The target is the twitching motility protein PilT from Hyphomicrobiales, or possibly one domain of it.

Target sequence: MNLLLDTHVAIWAISSPEMLSSKIKAILRDPANQTYVSTASIWEISIKFMVGRDKAMPFSGYEAIRHFTNAGSRILDITAEHAAATEKVVTAHADPFDRLLIAQAITEPLALVTRDRNVAAYSPTFITW

Starting binder, a 74-residue minibinder: GPSNRELSESNDPEDREFRRKMRKAFKKYLRRRLKEVKKKYKKKGSKELEEEIEDIEEQLRILDEADEEDARQQ

The site is largely helical. Binder helix 1 lies near the target's Ala13, Pro17 and Arg29, helix 2 crosses target Trp12, Ser15, Pro58 and Phe59, and helix 3 meets target Glu18, Met19 and Arg115. All structures and binding effects here are computed and await experimental confirmation. Each variant is built from, and compared with, the best binder so far, called the template.

## Variant 1: L63H

Binder Leu63, in helix 3, rests against target Met19. When L63H is introduced, predicted binding declines, and the template stays. No reliable pose emerges, but polar histidine is plausibly a poorer partner for methionine.

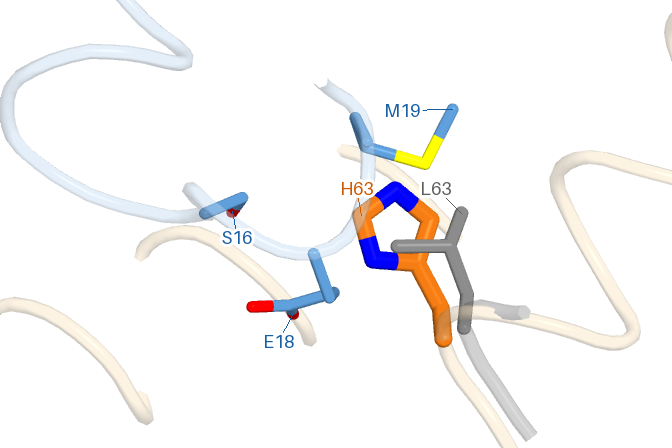
L63H near target Ser16, Glu18 and Met19, with the old side chain gray, the new one orange and target residues blue. Each close-up shows one of several predicted models, with close polar atoms joined by dashes; the text counts only contacts that most of the models share.

## Variant 2: R19N+L63H

Binder Arg19, in helix 2, touches target Ser15, while Leu63 meets target Met19. With both replaced, the binder is predicted to bind more loosely, so neither change is kept. The pose is again uncertain, and L63H alone could explain the loss.

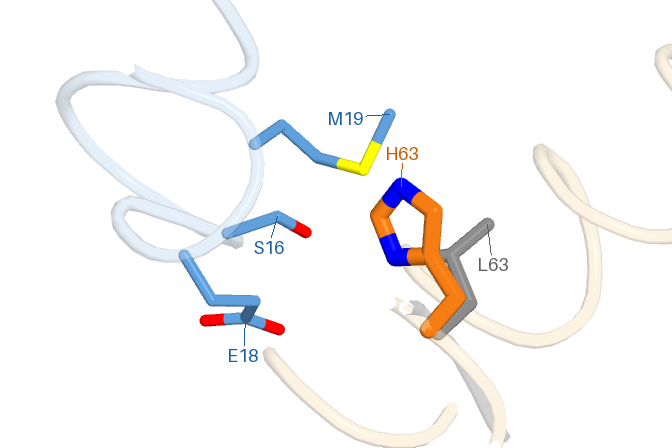
L63H, laid onto the template's pose, beside target Ser16, Glu18 and Met19.

## Variant 3: A25V+Y29D

In helix 2, binder Ala25 contacts target Pro58, and Tyr29 contacts target His8. With A25V+Y29D applied, modelled binding is enhanced, and this becomes the template. Val25 brushes target Lys55, Ala56 and Pro58, Asp29 grazes target His8, and binder Lys21 reaches target Pro58. Broader coverage of the proline's loop may help, though neither substitution is tested alone.

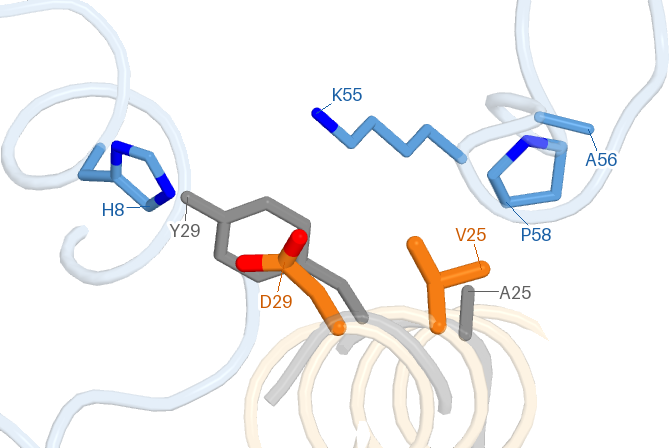
A25V+Y29D with target His8, Lys55, Ala56 and Pro58.

## Variant 4: F26M+L63T

Binder Phe26, in helix 2, lies against target His8, Ile11 and Trp12, and Leu63 against target Met19. Following F26M+L63T, the complex is computed to be less stable, and the pair is dropped. Met26 switches to target Met19, which Thr63 hardly reaches. Lost nonpolar contact at either position could be responsible.

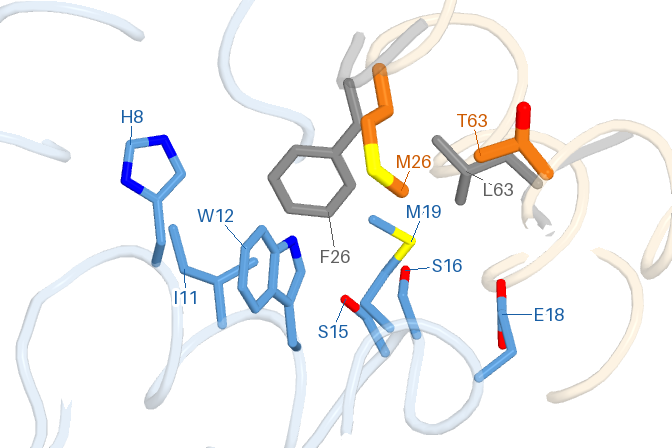
F26M+L63T with target His8, Ile11, Trp12 and Met19.

## Variant 5: F26Y+Q59Y

Binder Phe26 sits by target His8, Ile11 and Trp12, and Gln59, in helix 3, by target Met19 and Arg115. Carrying F26Y+Q59Y, the binder is expected to attach far less firmly, so the template stands. Without a dependable pose, a crowded ring or buried hydroxyl is only a guess.

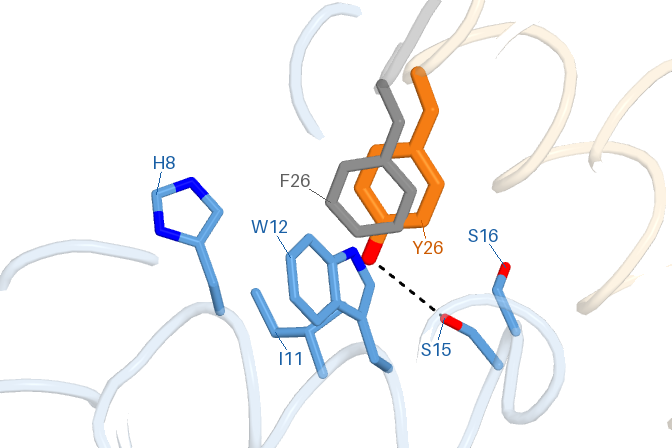
F26Y near target His8, Ile11 and Trp12.

## Variant 6: S8I

Binder Ser8, in helix 1, touches target Ile14. Relative to the template, S8I seems to leave predicted complex formation about the same, and is not adopted. Ile8 only skims target Ala13, Ile14 and Pro17, perhaps burying too little surface to matter.

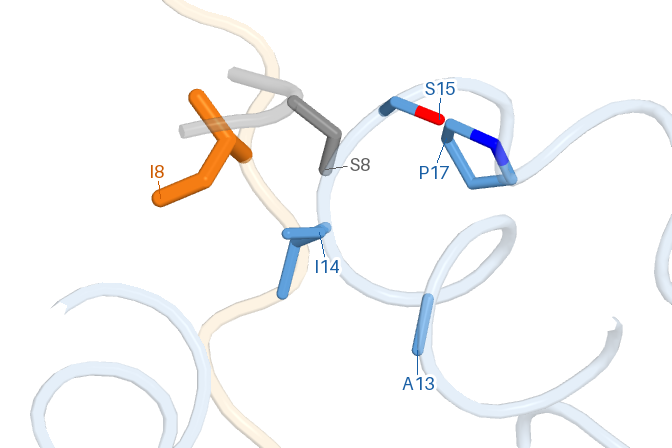
S8I beside target Ala13, Ile14 and Pro17.

## Variant 7: V25E+R32E+Q59Y+A66M

In binder helix 2, Val25 brushes target Lys55, Ala56 and Pro58, while Arg32 has no lasting contact. In helix 3, Gln59 meets target Met19 and Arg115, and Ala66 meets target Glu18. When all four substitutions are introduced, predicted binding falls sharply, and they are discarded. No trustworthy pose results. Q59Y recurs from variant 5, making it a suspect, though an unproven one.

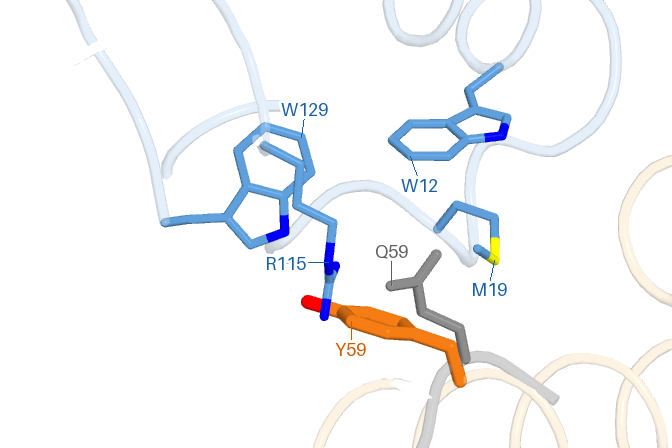
Q59Y, laid onto the template's pose, near target Trp12, Met19 and Arg115.

## Variant 8: F18W+M22Q+D29E+I62T

In binder helix 2, Phe18 and Met22 share target Ser15 and Phe59, Met22 also covers target Met57 and Pro58, and Asp29 grazes target His8. Ile62, in helix 3, contacts target Glu18 and Met19. Once substituted, the binder is predicted to bind much more loosely, and the template is retained. The pose is unresolved, but enlarging one hydrophobic side chain while making two others polar may spoil the fit.

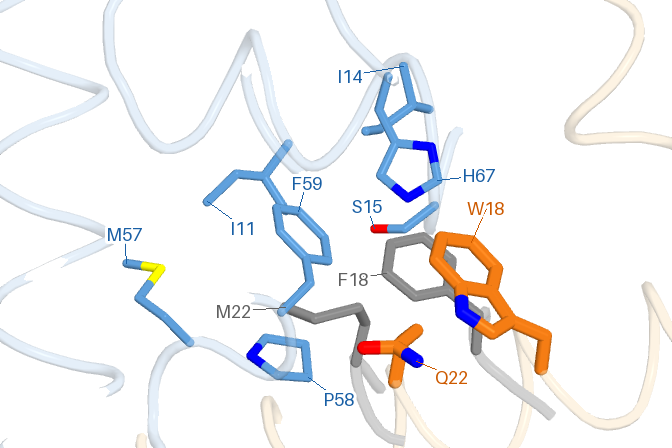
M22Q and F18W around target Ser15, Met57, Pro58 and Phe59.

## Variant 9: R19N

Binder Arg19 lies against target Ser15. With R19N applied alone, computed binding is enhanced, giving a new template. Asn19 touches the same serine, so the contacts do not explain the gain. The result does point to L63H as the liability in variant 2.

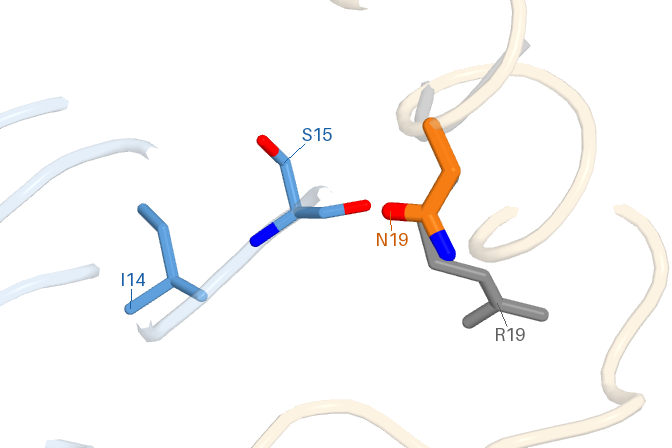
R19N next to target Ile14 and Ser15.

## Variant 10: A66V

Binder Ala66 rests on target Glu18. Following A66V, the modelled complex is less stable, so alanine stays. Val66 keeps that contact, and binder Asn4 gains target Arg29, but binder Phe18 loses target Ile14. Branched valine may fit awkwardly, and it favors helices less than alanine does.

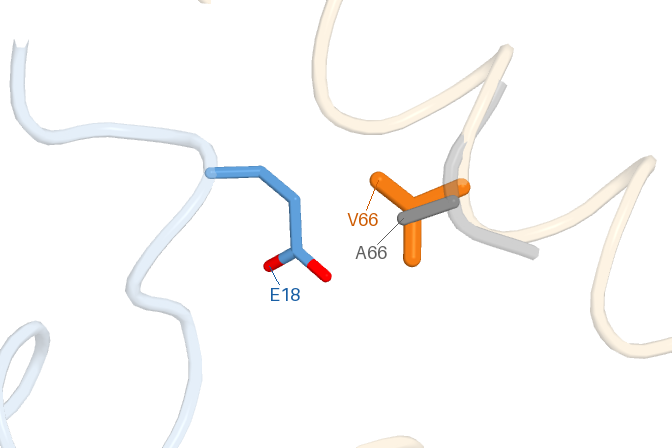
A66V beside target Glu18.

## Variant 11: P2K+N4I+S8I+E9D

Binder Pro2, in the opening loop, skims target Asn33 and Gln34. In helix 1, Asn4 grazes target Ala71 and Gly72, and Glu9 grazes target Arg29. Binder Ser8 touches target Ile14 and hydrogen-bonds to the backbone there and at Ala13. Carrying all four substitutions, the binder is expected to attach more firmly, and it becomes the template.

The pose shifts. Ile4 nestles against target Ala13, Leu28, Thr35 and Ala71, forming a backbone hydrogen bond with the last. Ile8 covers target Pro17, Lys25 and Leu28, Asp9 forms a salt bridge with target Arg29, and Lys2 brushes target Asn70 and Ala71. Hydrophobic burial plus charge pairing probably helps. Since S8I alone was neutral, any benefit from it seems to depend on the other substitutions.

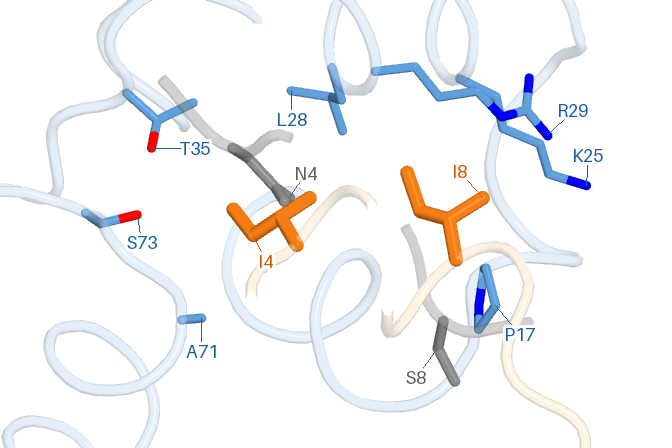
S8I and N4I near target Pro17, Lys25, Leu28, Thr35 and Ala71, with the old binder laid onto the new pose.

## Variant 12: I8V+D9W

Binder Ile8 covers target Pro17, Lys25 and Leu28, and Asp9 pairs with target Arg29. Relative to the template, I8V+D9W is predicted to disfavor complex formation, and is set aside. Val8 only grazes target Pro17 and Arg29, and Trp9 just reaches target Glu18. Thinner packing and the missing salt bridge could both contribute.

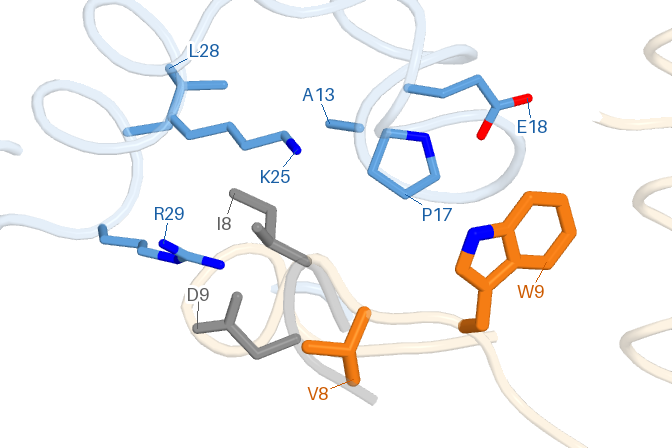
I8V+D9W with target Pro17, Glu18, Lys25, Leu28 and Arg29.

## Variant 13: I4Q+F26L

Binder Ile4 contacts target Ala13, Leu28, Thr35 and Ala71, while Phe26 now meets target Ile11, Trp12 and Ser16. When I4Q+F26L is introduced, predicted binding declines steeply, leaving the template unchanged. Gln4 hydrogen-bonds to target Thr35 and Ser73 but loses Ala13 and Leu28, and Leu26 keeps only target Trp12. The new hydrogen bonds apparently cannot repay the lost nonpolar contact.

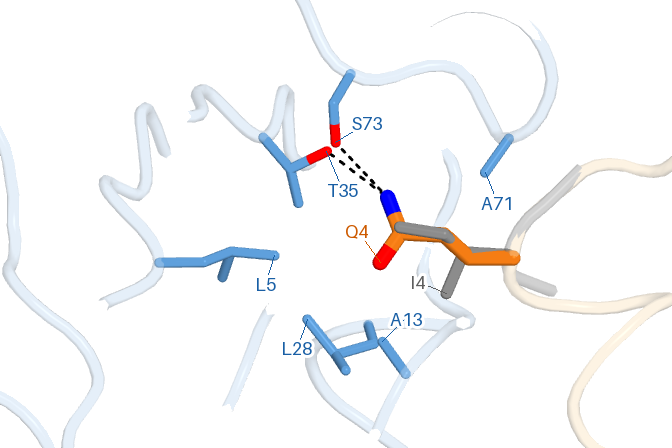
I4Q among target Ala13, Leu28, Thr35, Ala71 and Ser73.

## Variant 14: I4V+F18L

Binder Ile4 sits among target Ala13, Leu28, Thr35 and Ala71, and Phe18 against target Ser15, Phe59 and His67. Once both are replaced, the binder is computed to bind far more loosely, and neither change is kept. Val4 loses target Ala13 and Thr35, and Leu18 loses target His67. Both remain hydrophobic, suggesting that size and shape matter at one or both positions.

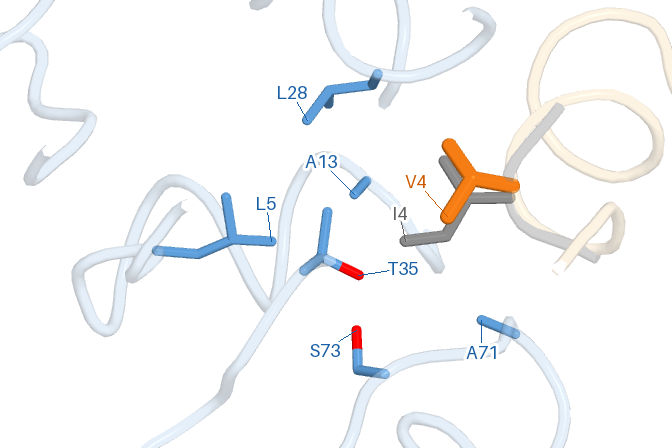
I4V among target Ala13, Leu28, Thr35 and Ala71.

## Variant 15: M22A+F26L

Binder Met22 contacts target Ser15, Pro58 and Phe59, and Phe26 contacts target Ile11, Trp12 and Ser16. With M22A+F26L applied, predicted binding is enhanced, and the template is updated. Ala22 keeps only target Pro58, and Leu26 lightly touches target Trp12, Ser16 and Pro58. However, binder Val25 gains target Met57, and binder Lys28 gains target Asp54. Smaller side chains may let helix 2 settle against this loop. F26L is tolerated here, which casts suspicion on I4Q in variant 13, although leucine might need Ala22 alongside it.

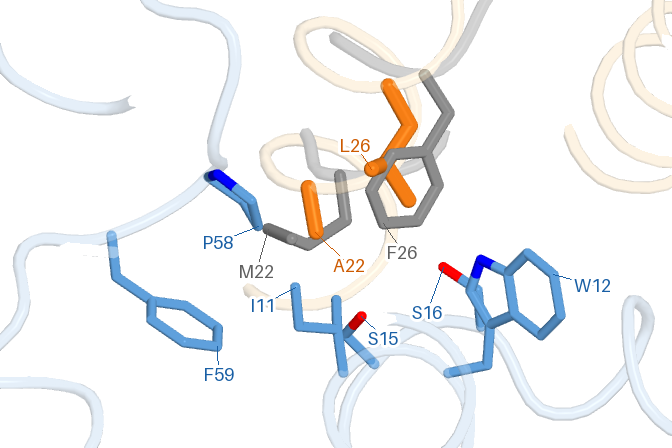
F26L and M22A near target Trp12, Ser15, Pro58 and Phe59.

## Variant 16: R5Q+K28A+I62N+A66M

Binder Arg5, in helix 1, touches target Arg29, and Lys28, in helix 2, forms a salt bridge with target Asp54. Binder Ile62 meets target Glu18 and Met19, and Ala66 meets that same glutamate. Following these substitutions, the modelled complex is much less stable, and they are not kept. No credible pose remains, so lost charge pairing, added polarity and extra bulk cannot be separated.

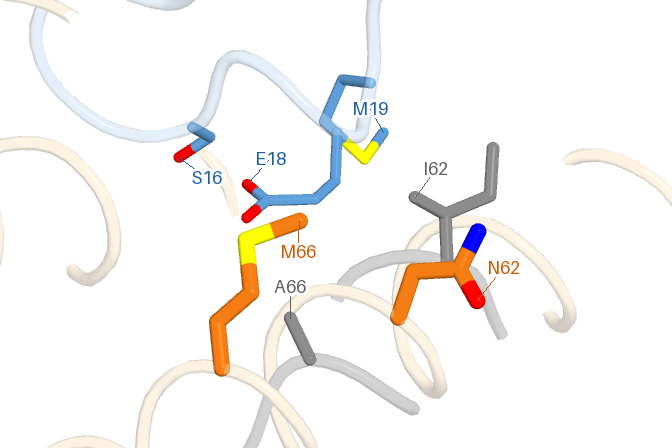
A66M and I62N near target Ser16, Glu18 and Met19.

## What the target wants

The best design is variant 15, carrying P2K+N4I+S8I+E9D+R19N+M22A+A25V+F26L+Y29D. It is predicted to bind far better than the start, with a confidently modelled interface.

Final binder: GKSIRELIDSNDPEDREFNRKARKVLKKDLRRRLKEVKKKYKKKGSKELEEEIEDIEEQLRILDEADEEDARQQ

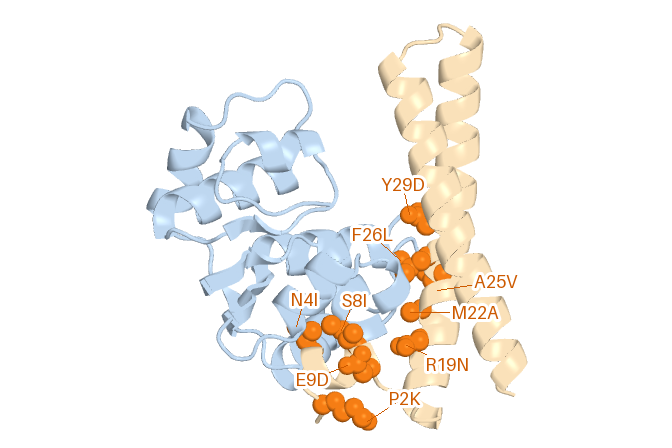
The final complex, with the target pale blue, the binder pale orange and side chains that differ from the start as orange spheres.

On binder helix 1, the predictions favor isoleucines at 4 and 8 around target Leu28, and Asp9 opposite target Arg29. On helix 2, they favor Phe18 against target Phe59 and His67, Asn19 by target Ser15, and the compact set Ala22, Val25 and Leu26 near target Pro58. On helix 3, they favor hydrophobic Ile62 and Leu63 over target Met19, with a small Ala66 by target Glu18. Binder Lys28 and Asp55 add salt bridges to target Asp54 and Arg115.

The predictions argue against polar or smaller residues at binder positions 4, 62 and 63, tyrosine at 59, and added bulk at 66. Only L63H and A66V show their penalties in isolation, so the other warnings are more tentative.